# A minibinder along a strand of a Vitreimonas META domain-containing protein

The starting design is a 68-residue minibinder that lays its first strand alongside a strand of its target, a META domain-containing protein from Vitreimonas. All structures and binding effects here are computed rather than measured.

Target sequence: MTLTGAMRFVLNRTNLTGLALASALVAAACASTAPEPPLSGTRWVAQSIEGAPVAYRTPTIEFAADRISGTGGCNRFFGGYTISGDRISFGGVGATEMACEPVVMAQEAAFHTALSSAQTYRREGETLILSSSAGEALVFRAAQ

Starting design: GPDRPSRIRVTQRDKDGNEKTAYLDLDEDEVILLLGSFTEEEFLELVRQLPVLRELFRRFRFRFRERQ

The predicted pose of the binder on its target:
Amino acid sequence: MTLTGAMRFVLNRTNLTGLALASALVAAACASTAPEPPLSGTRWVAQSIEGAPVAYRTPTIEFAADRISGTGGCNRFFGGYTISGDRISFGGVGATEMACEPVVMAQEAAFHTALSSAQTYRREGETLILSSSAGEALVFRAAQ
Amino acid sequence: GPDRPSRIRVTQRDKDGNEKTAYLDLDEDEVILLLGSFTEEEFLELVRQLPVLRELFRRFRFRFRERQ
């Protein structure tokens, strides 16, 4: 029986209890949980375009993690968006080009102009407001 | 109504705040691109970013048409 063997066994257990580095790795893993993007998973129905009430076929927008989709009334659209704080930017937007009644087409054009001009957003319960440097661009209600 | 080629309008704001517009004319299994003020590189980067455009380029033959 040697004291050296017992000491080595205890030191090995002490080395294994040095899991402080493993605890740091667990903390790093927990830090990898990012919050959901603010608008992701939400759907919206337009109420006004540059202060004018929506009077014809209603535009809609749905937000995914980094993408939008919806209708301008006549044509479906899709695109990208980014959010930083209260700022919002709509990147490239594609839309089909079917013909509808002139008043529907005019409202759709105004919707896309307002959407592309947006620089900030504010969400207040079931209301979403997109604003440009000129003021209120679009007001939406939640589409539940 | 009468048959018409489907068209997709694509817009993007550049770094100066100006909007660029391109058109995609879809005819059967072909896409004709009118790039407007987009360069080919700028437009292809947008295709990488937008899943709808990526799917079109996967499924269809495409060719560029010079701006008039």
């Amino acid at each position: 029986m040697t004291l050296t063997g017992a000491m080595r066994f205890v030191l090995n257990r002490t080395n294994l209890t040095g899991l402080a580095l493993a605890s740091a790795l667990v903390a790093a893993a927990c830090a990898s949980t990012a919050p959901e993007p603010p608008l992701s998973g939400t759907r919206w129905v337009a109420q006004s375009i540059e202060g004018a009430p929506v009077a014809y076929r209603t535009p809609t927008i749905e937000f995914a993690a980094d993408r939008i989709s919806g209708t301008g009334g006549c044509n479906r659209f899709f695109g990208g968006y980014t959010i930083s704080g209260d700022r919002i930017s709509f990147g490239g937007v594609g839309a089909t080009e079917m013909a509808c009644e002139p008043v529907v087409m005019a409202q759709e054009a105004a919707f896309h102009t307002a959407l592309s001009s947006a620089q900030t957003y504010r969400r207040e319960g079931e209301t979403l407001i997109l604003s440009s440097s000129a003021g209120e661009a679009l007001v939406f209600r939640a589409a539940q | 109504g009468p048959d018409r080629p489907s068209r997709i309008r694509v817009t993007q704001r550049d770094k100066d705040g100006n909007e660029k517009t391109a058109y995609l004319d879809l005819d059967e299994d072909e896409v004709i691109l009118l790039l407007g003020s987009f360069t080919e590189e700028e437009f292809l980067e947008l295709v990488r970013q937008l899943p709808v455009l990526r799917e079109l380029f996967r499924r269809f033959r495409f060719r560029f048409r010079e701006r008039q």

Binder residues R7, R9 and T11 make backbone hydrogen bonds with target E97, A95 and V93, respectively. Both arginines lie against E97, and R9 forms a salt bridge with it. Binder I8, L50, V52 and L53 gather around target F78, with L50 also reaching target G79. Binder Q12 and L46 cover target G92, and binder P51 rests against target R67.

Each step mutates the parent sequence, meaning the best design up to that point.

## The middle of the paired strand

We begin with R to G at position 9. For this variant, the predicted strength of binding shrinks sharply. The arginine reaches target E97, whereas the glycine variant has no reliable placement on the target. Glycine removes the salt-bridging side chain and probably loosens the strand as well.

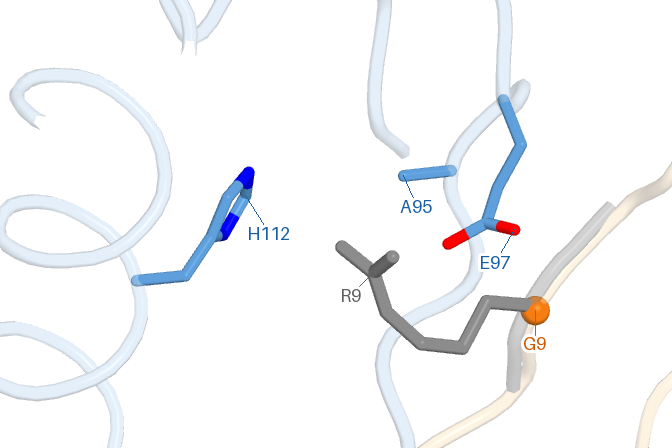
R to G at position 9, overlaid on the parent's pose, with the old side chain in gray, the new residue in orange and target A95, E97 and H112 in blue. These views use one predicted model apiece and draw its polar contacts as dashes; only those that persist from model to model count as bonds in the text.

Next comes R to L at position 9. It would seem that this leaves predicted affinity far lower. Again the model cannot place the binder with confidence. Leucine generally sits well in strands, so flexibility alone is unlikely to explain both results; a long, polar side chain seems to matter beside target E97.

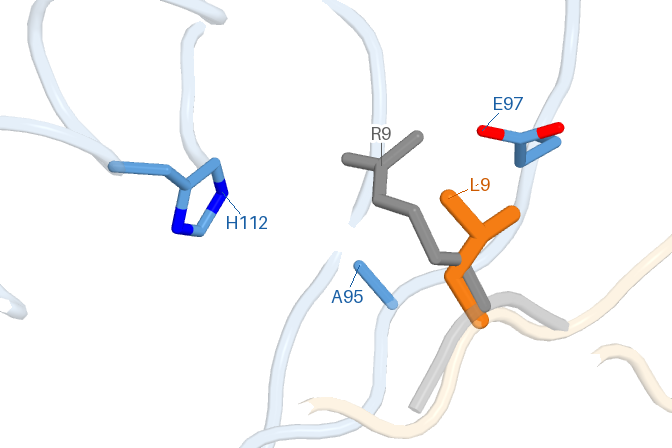
R to L at position 9, overlaid on the parent's pose, with target A95, E97 and H112.

The following step combines T to W at position 11 with F to Y at position 60. After these mutations, the complex shows improved predicted binding, and both enter the parent sequence. The binder shifts, and W11 keeps the backbone bond to target V93 while adding contacts with target V93, G94, A95 and H112. A broad indole is plausibly a good cover for a stretch with so little side-chain bulk. Position 60 has no lasting target contact before or after, but this step alone cannot divide the credit.

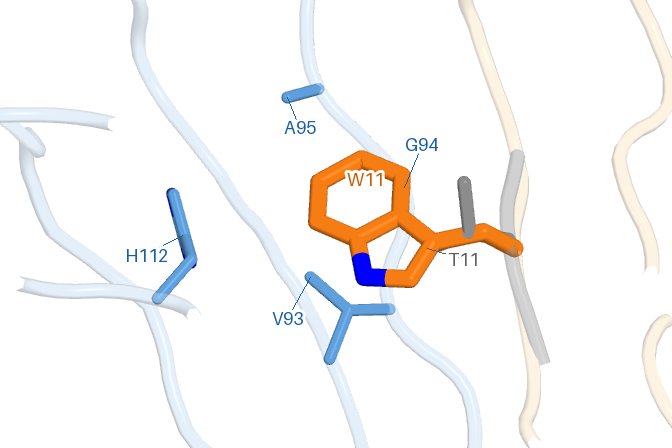
T to W at position 11, with the earlier binder overlaid on the new pose beside target V93, G94, A95 and H112.

On this parent sequence, R to L at position 9 is tried again. The prediction places it far below the parent, with no dependable pose. In the parent, R9 still pairs with target A95 and lies against E97, although the salt bridge no longer shows. Its value therefore seems to go beyond that one ion pair.

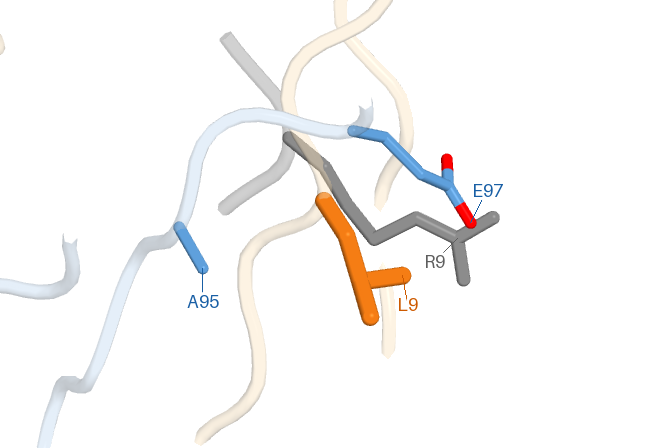
R to L at position 9, beside target A95 and E97.

With R to N at position 9, modelled binding drops. Asparagine preserves the backbone bond to target A95, touches target E97 and even hydrogen bonds to it, while a shift brings binder V10 against target G94. A short polar residue can apparently hold the interface together without replacing arginine's reach or positive charge.

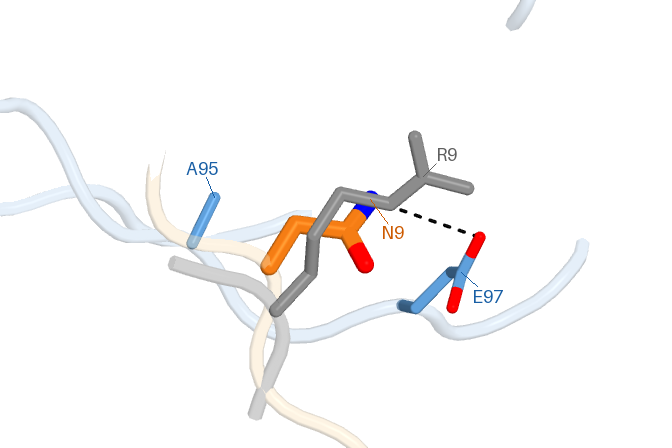
R to N at position 9, beside target A95 and E97.

R to H at position 9 then comes with R to M at position 58. This variant is predicted to bind less tightly than the parent sequence. The pose moves, yet histidine keeps arginine's contacts with target A95 and E97, and position 58, in the second helix, has no persistent contact either way. Histidine's shorter, mostly neutral side chain may be responsible, though the two mutations are not separated here.

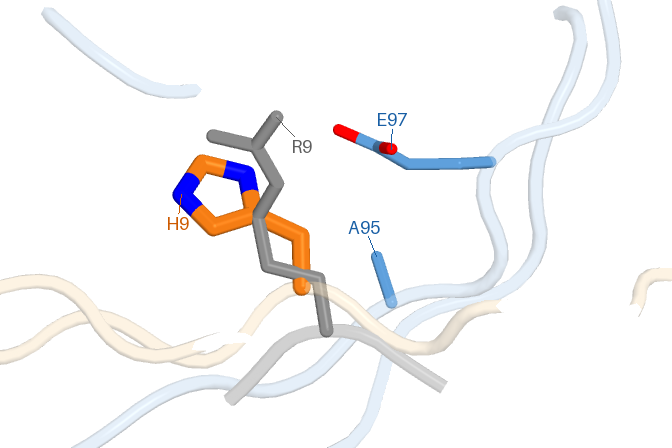
R to H at position 9, beside target A95 and E97.

The next mutation is the reversal W to T at position 11. For this variant, computed binding strength shrinks. The binder shifts and keeps its backbone bond to target V93, but the ring's packing against target V93, G94, A95 and H112 is gone. Because binder Y60 stays in place, this isolates a contribution from the tryptophan, most likely through the surface it buries.

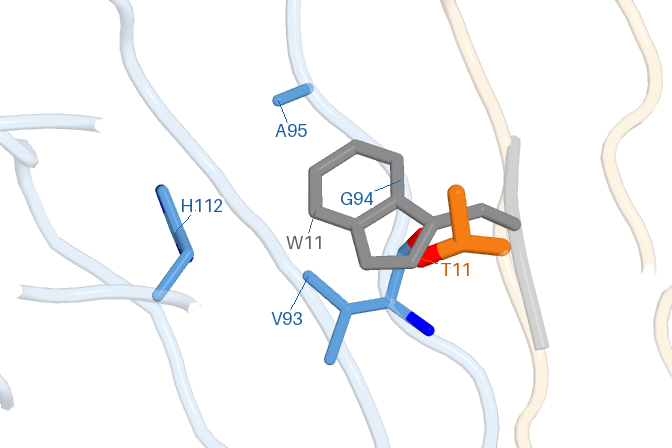
W to T at position 11, with target V93, G94, A95 and H112.

## Around the strand: neighbouring elements and flanking contacts

The binder's second strand takes E to L at position 19. This appears to leave predicted affinity higher, and L19 is carried forward. Neither residue holds a contact with the target, but the pose adjusts and binder R13 now meets S116 in a target helix. The effect looks indirect, perhaps because leucine favors the strand conformation more than glutamate does.

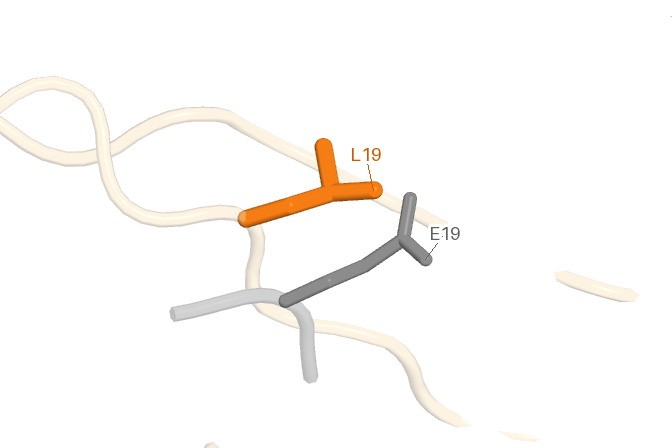
E to L at position 19, with no target residue near enough to be drawn.

Following L to F at position 46, in the first helix, the modelled complex shows severely impaired binding. Phenylalanine still covers target G92, and binder V10 gains target G94, but binder Q12 leaves G92 and binder R13 leaves target S116. Glycine lets a partner approach closely, so the larger ring may crowd this spot and displace its neighbours.

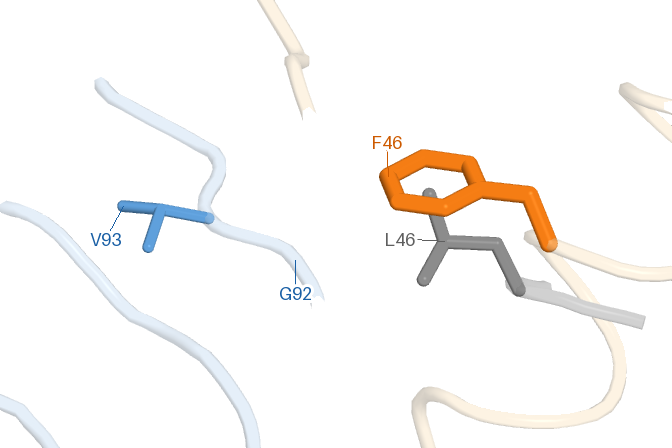
L to F at position 46, beside target G92 and V93.

Near the start of the paired strand comes R to Y at position 7. The calculation puts it far below the parent sequence. Tyrosine, like arginine, bonds to the backbone of target E97 and lies against that residue, so the contacts do not explain the loss. Removing a positive charge next to a glutamate is a reasonable suspect.

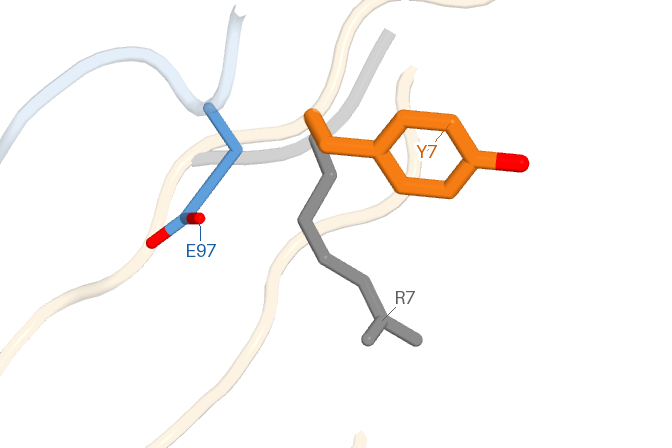
R to Y at position 7, beside target E97.

Given P to L at position 51, predicted binding drops steeply. The proline touches target R67, while the leucine variant yields no trustworthy pose to inspect. Proline often suits the first turn of a helix, and here it may set up the second helix so that binder V52 and L53 face target F78.

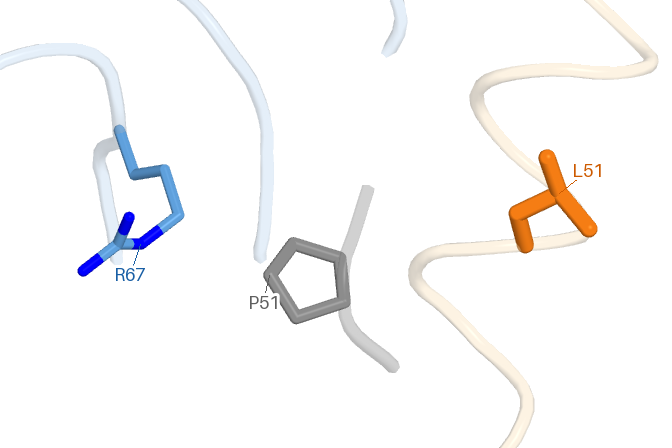
P to L at position 51, overlaid on the parent's pose, with target R67.

Back on the first strand, the mutation is Q to D at position 12. The variant is expected to bind about as tightly as the parent sequence, which keeps its glutamine. Despite a shift in pose, aspartate lies against target G92 just as glutamine does. That contact seems to need neither the amide nor the extra length.

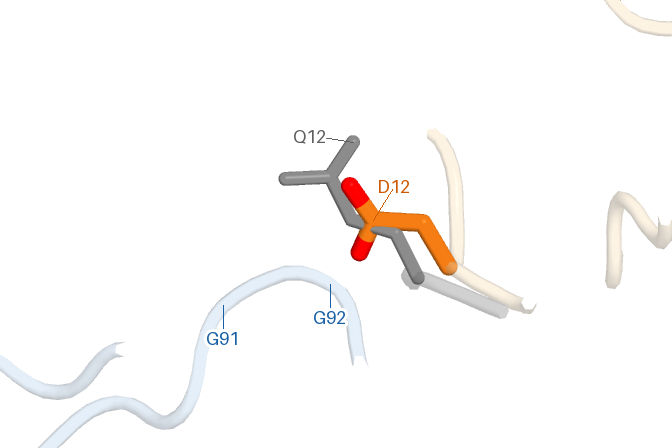
Q to D at position 12, beside target G91 and G92.

## The paired strand and the cluster around target F78

One step joins W to T at position 11 with E to F at position 66. For this pair, predicted binding strength shrinks greatly. Threonine again retains only the backbone bond to target V93, giving up the ring's wider coverage. Position 66, in a loop, makes no stable target contact as either residue. The loss exceeds that of the earlier reversal, but the parent has also changed, so F66 cannot simply be blamed.

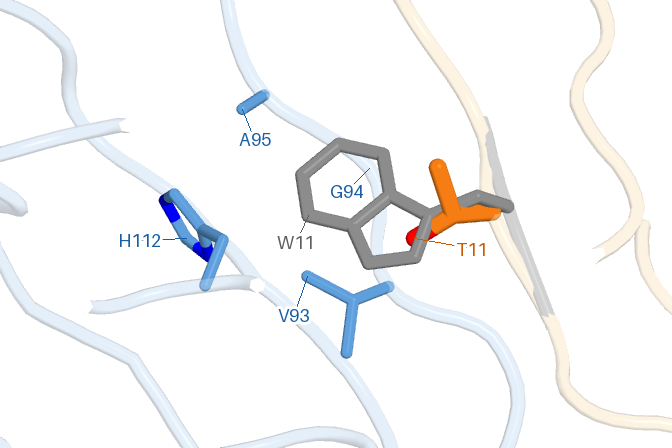
W to T at position 11, with target V93, G94, A95 and H112.

Another combines R to M at position 13 with L to F at position 53. Together they would seem to leave computed affinity much lower. Arginine hydrogen bonds to target S116, including its backbone, whereas methionine only grazes it. F53 keeps target F78 and extends to target G92, and in the shifted pose binder I8 gains target G94 while binder P51 loses target R67. Lost hydrogen bonds, an overfilled cluster or both could be responsible.

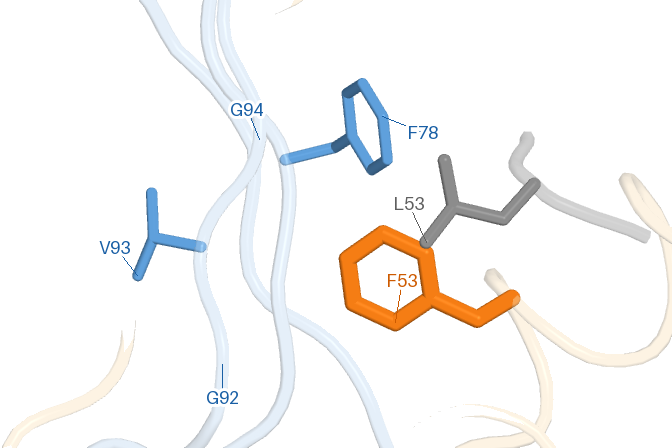
L to F at position 53, with target F78, G92, V93 and G94.

R to H at position 9 now returns alone. With it, the complex shows impaired predicted binding. The contacts with target A95 and E97 survive, but the binder moves and W11 comes off target G94. Histidine thus carries a cost of its own, possibly in part by unsettling the nearby tryptophan.

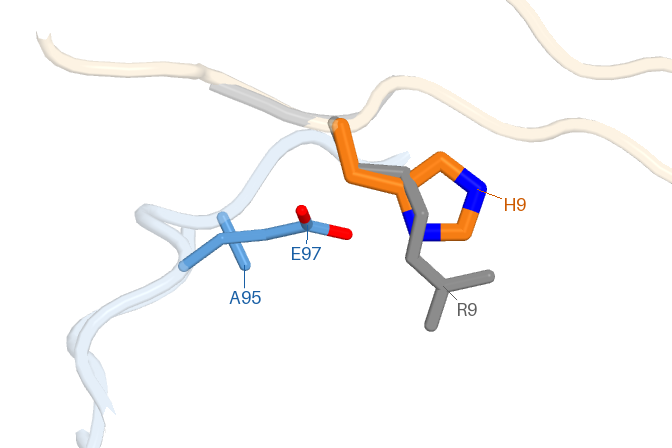
R to H at position 9, with the earlier binder overlaid on the new pose beside target A95 and E97.

## A binder loop and the target's glycine patch

A loop receives L to P at position 34. The prediction places this above the parent sequence, and P34 is kept. Neither leucine nor proline engages the target steadily, but binder Y23, on the second strand, now lies against target E97. Proline restricts the backbone, which may steady the loop and help present that strand.

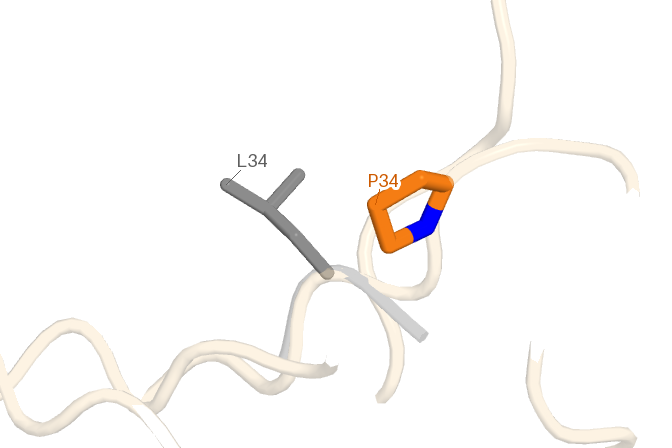
L to P at position 34, with the earlier binder overlaid on the new pose and no target residue near enough to be drawn.

With Q to H at position 12, modelled binding drops sharply. Glutamine sits against target G92, whereas histidine only skims target G91 and G92, and binder R13 loses its packing against target S116. Since aspartate is tolerated here, the trouble may be the ring's bulk and shape more than the absence of glutamine.

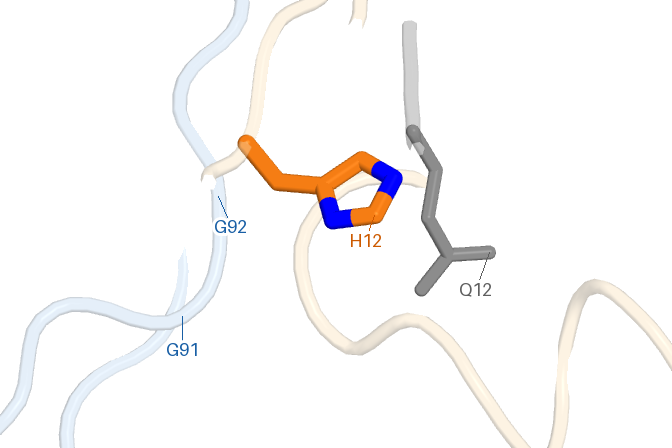
Q to H at position 12, with the earlier binder overlaid on the new pose beside target G91 and G92.

## The whole interface

The best design carries T to W at position 11, E to L at position 19, L to P at position 34 and F to Y at position 60. It is predicted to bind far better than the starting design, and its interface is modelled with confidence.

Final design: GPDRPSRIRVWQRDKDGNLKTAYLDLDEDEVILPLGSFTEEEFLELVRQLPVLRELFRRYRFRFRERQ

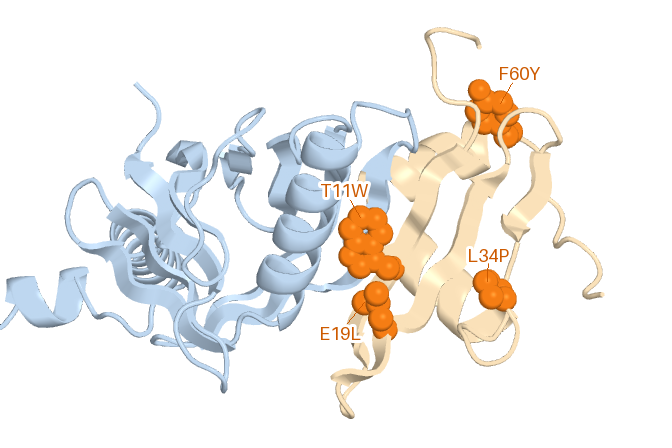
The whole final complex, with the target in pale blue, the binder in pale orange and the side chains that differ from the start as orange spheres.

The predictions favor a binder strand that pairs with target V93, A95 and E97 through positions 11, 9 and 7. They favor arginine at both 7 and 9, beside the acidic E97, and tryptophan at 11 to cover target V93 through A95 and reach H112. Position 12 accepts glutamine or aspartate against target G92. Binder R13 adds a hydrogen bond to target S116, although it is never mutated alone.

Beside the strand, the favored design keeps aliphatic side chains: I8, V52 and L53 around target F78, and L46 and L50 over the target's glycines. Binder P5 meets target T96 and M98, and binder Y23 joins the arginines at target E97. Residues without a direct contact in the final model matter too, with L19, P34 and P51 probably helping to shape the binder.

The predictions argue against replacing the arginines at 7 and 9, trading W11 for threonine, putting leucine at 51, or introducing rings at 12 and 46, where the binder comes close to the target's backbone.